The target was an LprI-like (lysozyme inhibitor) N-terminal domain protein from Chromobacterium: MKRMLMLATLALPAVCGAGALDDCMRAEAQSPAVSVCLQQRLSKAEAELTRGENQAAAAMRELDQITGNRYRARLALSQSGRAFKTYLDKQCRWVASSYASGNGVDQARTACRVDLIEQRLSQLAAHAGN

The starting design was a 77-residue minibinder: QSSADFQKLPPEEKQKVLQQLLQELEKKAGKEAAQKFKDAVQNNAPDEEVVALLDSFDGVPVDFLDMLEEIYEALNN

The predicted pose of the binder on its target:
Amino acid sequence: MKRMLMLATLALPAVCGAGALDDCMRAEAQSPAVSVCLQQRLSKAEAELTRGENQAAAAMRELDQITGNRYRARLALSQSGRAFKTYLDKQCRWVASSYASGNGVDQARTACRVDLIEQRLSQLAAHAGN
Amino acid sequence: QSSADFQKLPPEEKQKVLQQLLQELEKKAGKEAAQKFKDAVQNNAPDEEVVALLDSFDGVPVDFLDMLEEIYEALNN
């Protein structure tokens, strides 16, 4: 009688997180829905950014009260946020301009904004205490 | 123009800096914008209100908006 050879190790593929463009293209089987998916992601990311910024500012105000405003953490956060928004606009304009045609340009711009905003949200959570 | 050391200035020098920055803001964004910022500083408006106001000023360089926020902090802290 032959031995049963059915000890298969399940090697699940590591799903590397792709950007918002790849996520929406995978989630929407049909091309016209990709732009709707991206816009919904952008609206969500923008709302989360506003909330995350407000929560971080409140935390930095409290820290500044404790430290007698020696380090001006709220001011530094505000100035960092203003720099981020300038970078966001310019970076995503460049990324979009690397595309050859109109619908790809708009999708690339929107996806770039989603990806950078989500990275900013991670930074706010890690350093400003959400 | 000076950086983050506005807080060290005597009160009368902070007011001179504010007046200079208001004149420049009027040139960059108009009389209405300068008046709104002046009122926000004089009324000790909350920082989230001032940040929203500054970020509403279209076409104003980031470095200048940062300077306006610094003088606001120096006068209201």

The site was mostly helical and rich in positive charge, with the target's Arg61, Arg72, Arg74 and Arg82 set around Leu75, Ser78 and Gln79. The binder met it with acids. From its third helix, Asp47 formed salt bridges with target Arg61 and Arg74, Glu48 with Arg61, and Asp55 with Arg82. From its fourth, Asp66, Glu69 and Glu73 paired with target Arg74, Arg82 or both, while Val62 and Leu65 rested against Arg82.

All structures and binding outcomes here were computed, and none was measured in an experiment. Each variant was made from, and compared with, the best design up to that point, called the template.

Lysine in place of Glu70 in the binder greatly weakened predicted binding. The glutamate, on the fourth helix, had lain against target Leu75 and hydrogen-bonded to target Gln79. The variant could not be placed reliably, plausibly because a positive side chain is repelled by so many arginines.

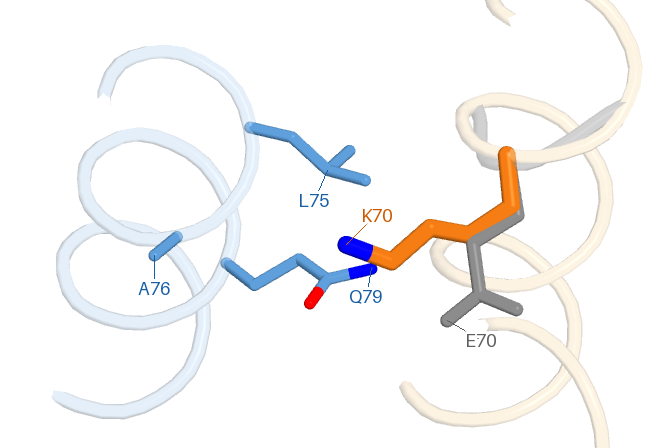
Lysine in place of binder Glu70, overlaid on the template's pose near target Leu75, Ala76 and Gln79, with the old side chain gray, the new one orange and target residues blue. The close-ups each come from a single predicted structure, whose polar contacts are dashed; the description keeps to bonds found in a majority of the models.

Predicted binding deteriorated sharply after three mutations together: tyrosine in place of Leu54, valine in place of Leu65 and aspartate in place of Glu73. Binder Leu54 had grazed target Arg82 and Leu65 had packed against it, while Glu73 had engaged target Asn69 and Arg74. No dependable complex emerged, and the loss could not be assigned to any one change.

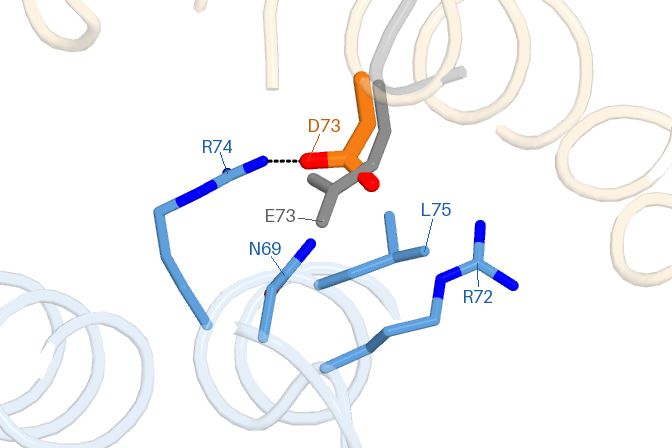
Aspartate in place of binder Glu73, with target Asn69, Arg72, Arg74 and Leu75.

When aspartate was introduced in place of Glu70, modelled binding became far weaker. Aspartate keeps the charge but is one methylene shorter, so in this template it may have been unable to maintain the contacts with target Leu75 and Gln79. The pose was too uncertain to check this.

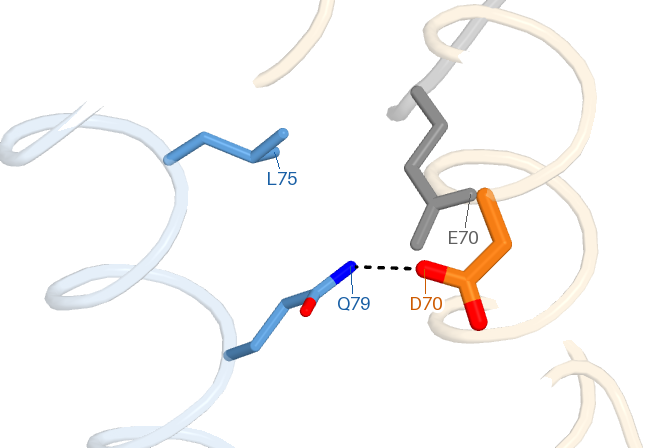
Aspartate in place of binder Glu70, with target Leu75 and Gln79.

With glutamate in place of Asp47, the binder was predicted to fall far short of the template. The aspartate had bridged target Arg61 and Arg74 at once, and the longer acid gave no credible pose. Since the charge was unchanged, the likely issue was the position of the carboxylate between the two arginines.

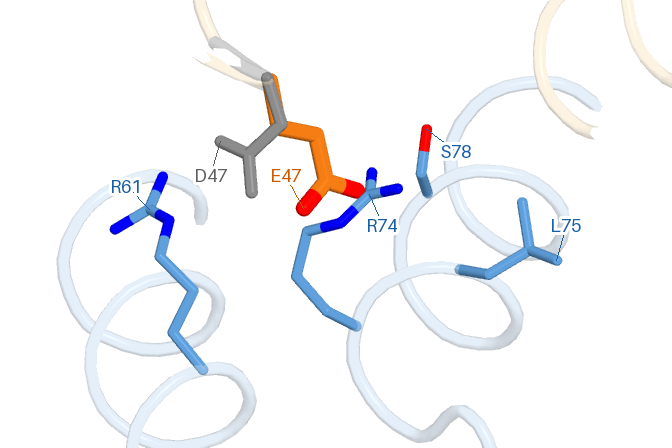
Glutamate in place of binder Asp47, overlaid on the template's pose with target Arg61, Arg74, Leu75 and Ser78.

Aspartate in place of both Glu48 and Glu73 strengthened predicted binding, and this variant became the template. Binder Asp48 gave up the salt bridge to target Arg61. Binder Asp73 kept the bonds to target Asn69 and Arg74, and added a salt bridge to Arg72 and packing on Leu75. Elsewhere, binder Gln7 engaged target Arg72, and binder Asp66 gained a backbone hydrogen bond with target Gln79. The contacts suggested position 73 as the source of the gain, although neither mutation was tested alone and Asp73 had earlier been part of a poor combination.

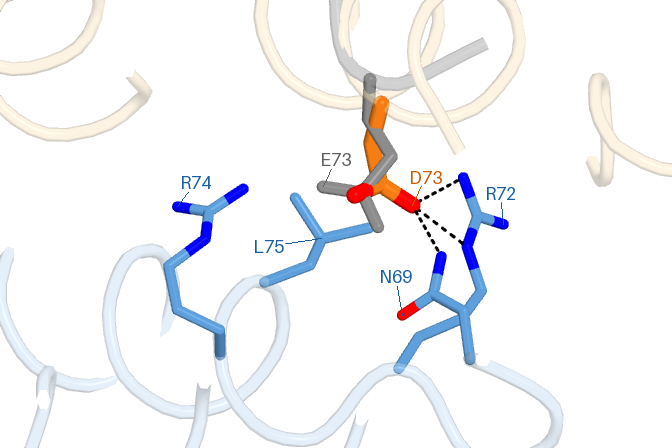
Aspartate in place of binder Glu73, among target Asn69, Arg72, Arg74 and Leu75.

Computed binding deteriorated severely with arginine in place of Asp55 and histidine in place of Asp73. The first put a positive charge where an acid had paired with target Arg82. The second left target Arg72 and Arg74 facing a mostly neutral ring. Either could explain why the binder no longer settled into a clear position.

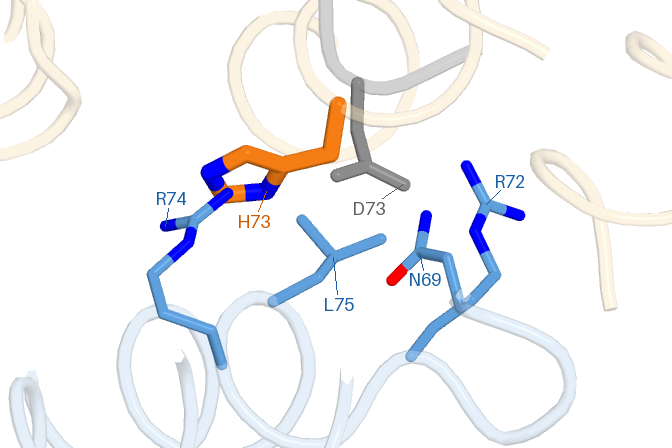
Histidine in place of binder Asp73, overlaid on the template's pose with target Asn69, Arg72, Arg74 and Leu75.

When glutamate was introduced in place of Asp47 along with serine in place of Asp73, predicted binding dropped steeply and the pose became unreliable. Both aspartates had paired with target Arg74, and serine cannot form a salt bridge. Glu47 had already been damaging alone, however, so the serine's share was unknown.

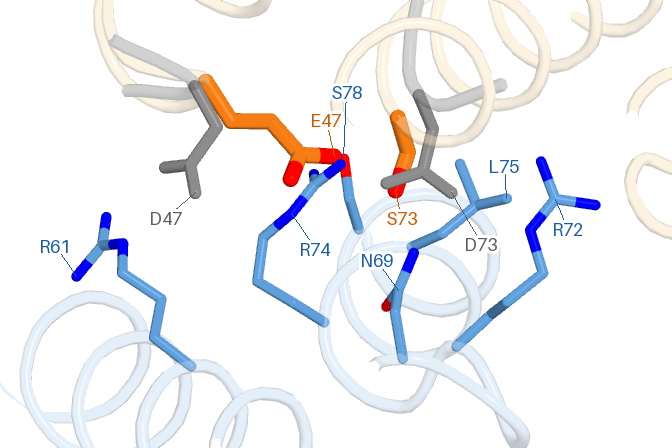
Serine in place of binder Asp73 and glutamate in place of Asp47, overlaid on the template's pose with target Arg61, Asn69, Arg72, Arg74, Leu75 and Ser78.

With tryptophan in place of Asn77, the binder was predicted to outbind the template, and the mutation was carried forward. The asparagine, last in the chain, had only brushed target Asn69. The tryptophan lay across target Asp64, Gln65, Gly68 and Asn69, where a helix gives way to a loop. Glycine leaves the backbone exposed, which probably offered a good resting surface for a broad, flat ring. The gain came despite lost packing between binder Gln7 and target Arg72, and between binder Asp47 and target Arg61.

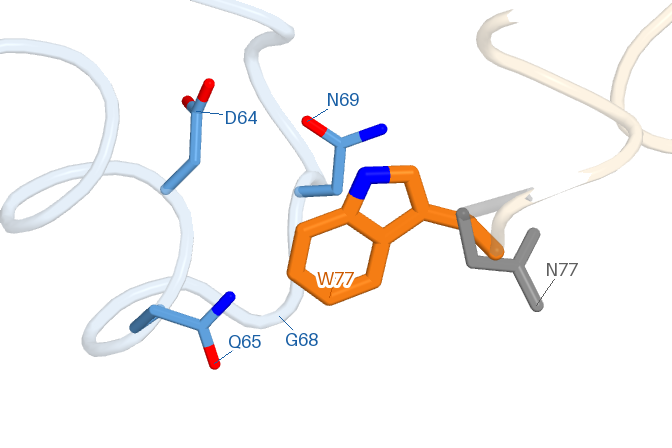
Tryptophan in place of binder Asn77, with target Asp64, Gln65, Gly68 and Asn69.

Methionine in place of Ala4, asparagine in place of Asp55 and glutamine in place of Glu69 together greatly weakened modelled binding, leaving no trustworthy pose. Binder Ala4 had scarcely reached target Arg72, but both acids had paired with target Arg82, and Glu69 also with Arg74. Amides preserve roughly the shape of these acids without the charge, so lost salt bridges were the likeliest cause.

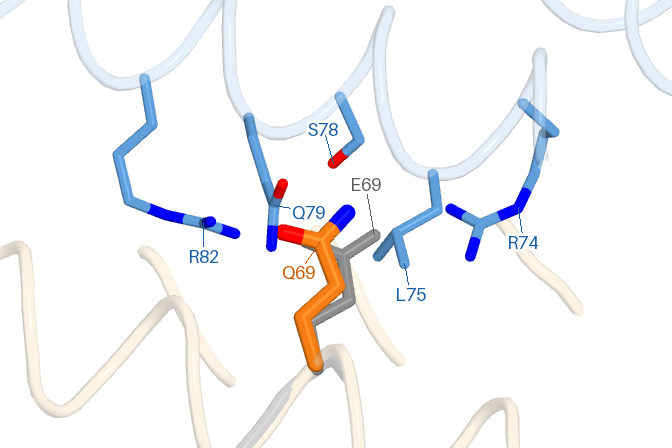
Glutamine in place of binder Glu69, overlaid on the template's pose with target Arg74, Leu75, Ser78, Gln79 and Arg82.

Predicted binding remained comparable with alanine in place of Gln7, and the template was kept. This loop glutamine had by now only skimmed target Asn69 and Arg72, and alanine made no lasting contact, so there was apparently little to lose. Contacts gained elsewhere, including those from binder Glu70 and Asp73 to target Arg72, brought no clear benefit.

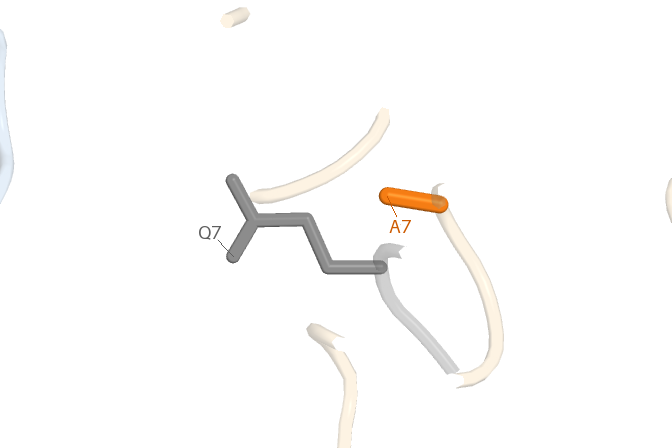
Alanine in place of binder Gln7, with the old binder overlaid on the new pose and no target residue near enough to draw.

When valine was introduced in place of Ala4 and phenylalanine in place of Val51, computed binding weakened. Position 4 stayed at the fringe of target Arg72. The phenylalanine, on the third helix, packed against target Arg74 and Ser78, which Val51 had hardly reached, and binder Asp48 paired with target Arg61. But binder Glu69 and Asp73 both lost their salt bridges to Arg74, and Glu70 came off target Leu75. The ring may have gained its packing by disturbing more valuable charge pairs.

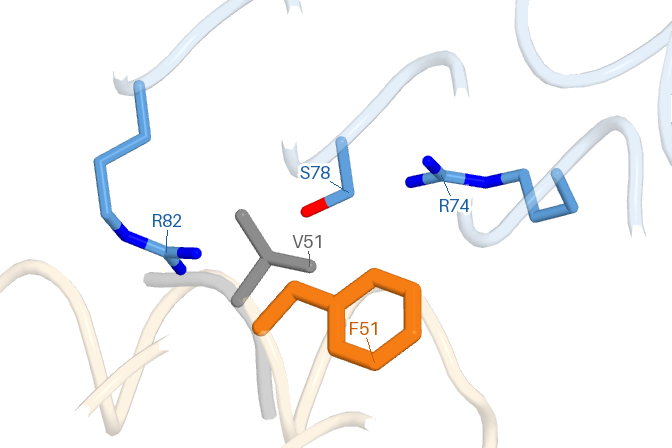
Phenylalanine in place of binder Val51, with target Arg74, Ser78 and Arg82.

With aspartate in place of Glu70, now alongside Asp48, Asp73 and Trp77, the binder was predicted to underperform the template. The shorter acid exchanged packing on target Leu75 for a hydrogen bond to target Gln79, and the pose shifted. Binder Asp47 left target Arg61 and Arg74 for Arg72 and Leu75, ending near the like charge of target Asp64. That rearrangement probably contributed to the loss.

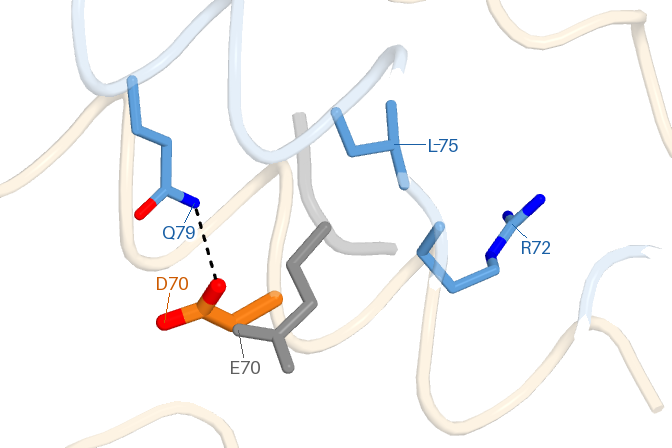
Aspartate in place of binder Glu70, with target Arg72, Leu75 and Gln79.

Alanine in place of Gln7, lysine in place of Ala52 and aspartate in place of Glu70 together strengthened predicted binding, and all three entered the template. Here binder Asp70 stayed against target Leu75 and made both a salt bridge and a backbone hydrogen bond with target Arg72. Binder Ala7 packed against that arginine and Asp73 paired with it, while Asp47 regained its packing on target Arg61. Binder Lys52, on the third helix, had no stable contact, so the contacts did not explain its role. Ala7 alone had been neutral and Asp70 alone harmful, which suggested that a mutation's value can depend on its companions, though Lys52 was never tested separately.

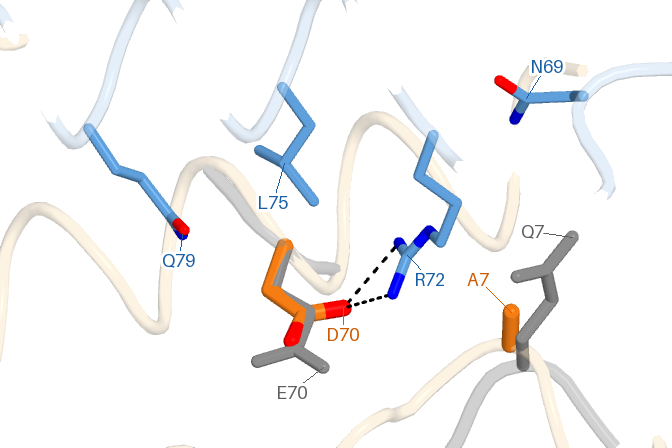
Aspartate in place of binder Glu70 and alanine in place of Gln7, with target Asn69, Arg72, Leu75 and Gln79.

Modelled binding deteriorated with asparagine in place of Lys8, glutamate in place of Asp70 and glutamine in place of Trp77. Binder position 8 had no regular partner before or after. Glu70 kept target Leu75 and reached Gln79 but let go of Arg72, while Gln77 made only glancing contact with target Asn69 and Arg72. Losing the tryptophan's packing and losing the bonds from position 70 to Arg72 could both have mattered.

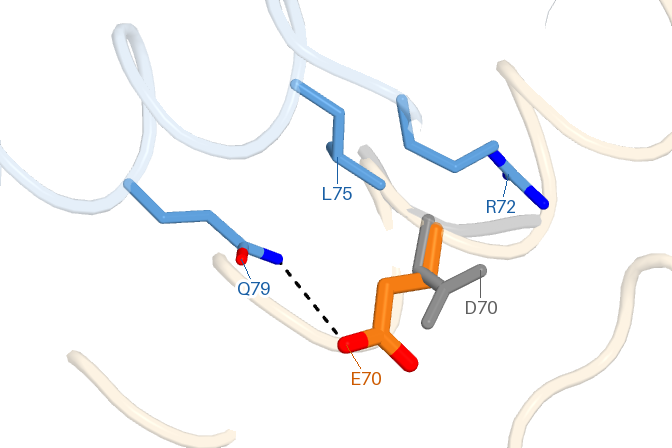
Glutamate in place of binder Asp70, with target Arg72, Leu75 and Gln79.

When serine was introduced in place of Leu65, asparagine in place of Asp66 and phenylalanine in place of Asp73, predicted binding weakened drastically. The first two removed a hydrophobic neighbour and a charge partner of target Arg82, and the third removed an acid shared by target Arg72 and Arg74. No convincing pose remained, presumably because the fourth helix had lost anchors at both ends of its binding face.

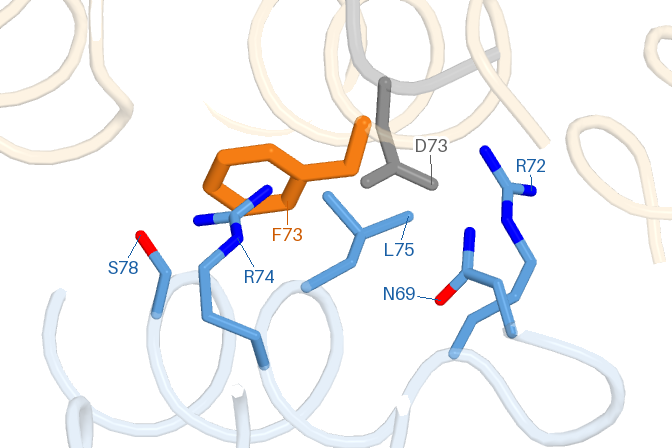
Phenylalanine in place of binder Asp73, overlaid on the template's pose with target Asn69, Arg72, Arg74, Leu75 and Ser78.

With glutamate in place of Asp5, tyrosine in place of Leu54 and arginine in place of Glu69, the binder was predicted to trail the template badly and could not be positioned with confidence. Binder Asp5 had paired with target Arg72, and Glu69 with target Arg74 and Arg82. Reversing the charge between two arginines was the obvious suspect, but Tyr54 had now appeared in two very poor variants and could not be cleared.

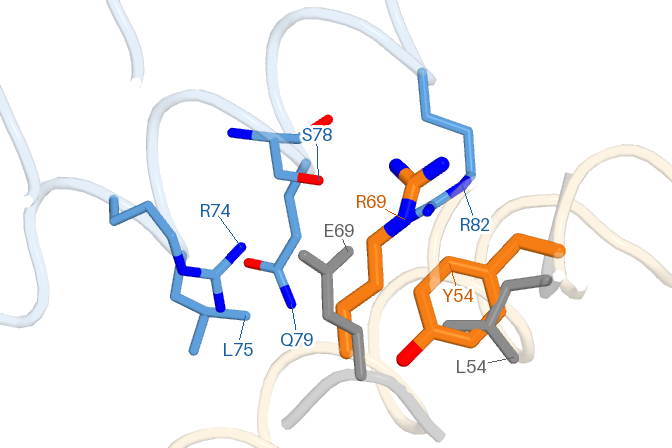
Arginine in place of binder Glu69 and tyrosine in place of Leu54, overlaid on the template's pose with target Arg74, Leu75, Ser78, Gln79 and Arg82.

Serine in place of Leu65 and glutamate in place of Asp66 greatly weakened computed binding and left the pose unresolved. The leucine had leaned on target Arg82, and the aspartate had engaged both Arg82 and target Gln79. The charge was preserved, so lost packing, a misplaced carboxylate or a helix destabilized by serine seemed the more likely explanations.

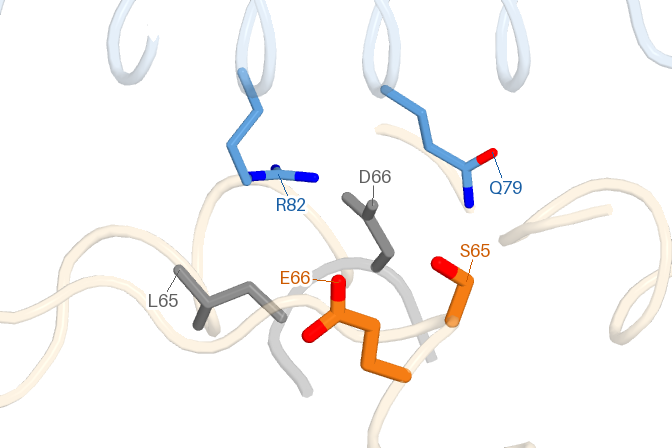
Glutamate in place of binder Asp66 and serine in place of Leu65, overlaid on the template's pose with target Gln79 and Arg82.

Predicted binding deteriorated with tryptophan in place of Phe6, tyrosine in place of Ala7 and serine in place of Trp77. Binder position 6 lost its faint contact with target Arg72, while Tyr7 still packed there. Ser77 hydrogen-bonded to that arginine but uncovered the patch around target Gly68. Binder Asp70 traded its bonds to Arg72 for one to target Gln79, and Asp47 lost packing on target Arg61. The new contacts, including binder Val62 against target Thr86, apparently did not compensate.

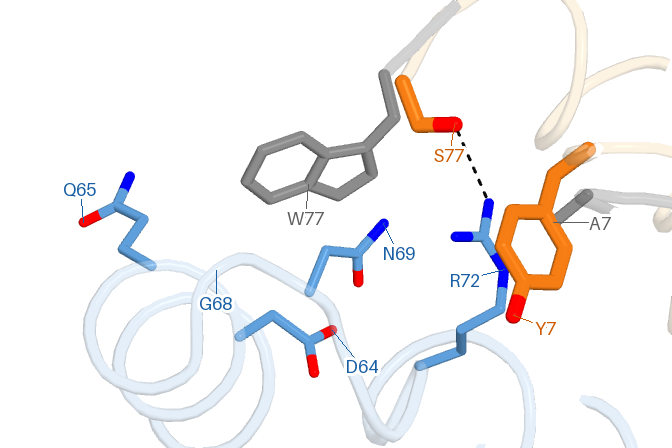
Serine in place of binder Trp77 and tyrosine in place of Ala7, with target Asp64, Gln65, Gly68, Asn69 and Arg72.

The best design carried Ala7, Asp48, Lys52, Asp70, Asp73 and Trp77. It had a confidently modelled interface and was predicted to bind far better than the starting design.

Its sequence was: QSSADFAKLPPEEKQKVLQQLLQELEKKAGKEAAQKFKDAVQNNAPDDEVVKLLDSFDGVPVDFLDMLEDIYDALNW

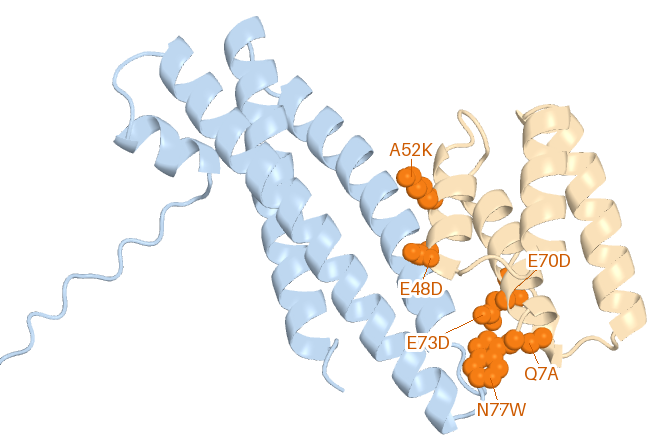
The whole final complex, with the target pale blue, the binder pale orange and the side chains that differ from the start as orange spheres.

Overall, the predictions favored an acidic binder face with side-chain lengths matched to the target's arginines. Binder Asp47 served target Arg61 and Arg74, binder Asp55, Asp66 and Glu69 surrounded target Arg82, and binder Asp5, Asp70 and Asp73 gathered around target Arg72, with Glu69 and Asp73 also holding Arg74. Aspartate at position 70 was favored only in the company of Ala7 and Lys52. Packing came from binder Val62 and Leu65 on Arg82, from Ala7 on Arg72, and from a large aromatic at position 77 over target Asp64, Gln65, Gly68 and Asn69. That tryptophan was the only mutation to improve predicted binding on its own.

The predictions disfavored lengthening Asp47 or putting lysine at position 70. They also went against combinations that neutralized or reversed the interface acids, shrank Leu65 or Trp77, or placed a bulky ring at binder position 51 or 54, beside the target's Arg74 and Arg82.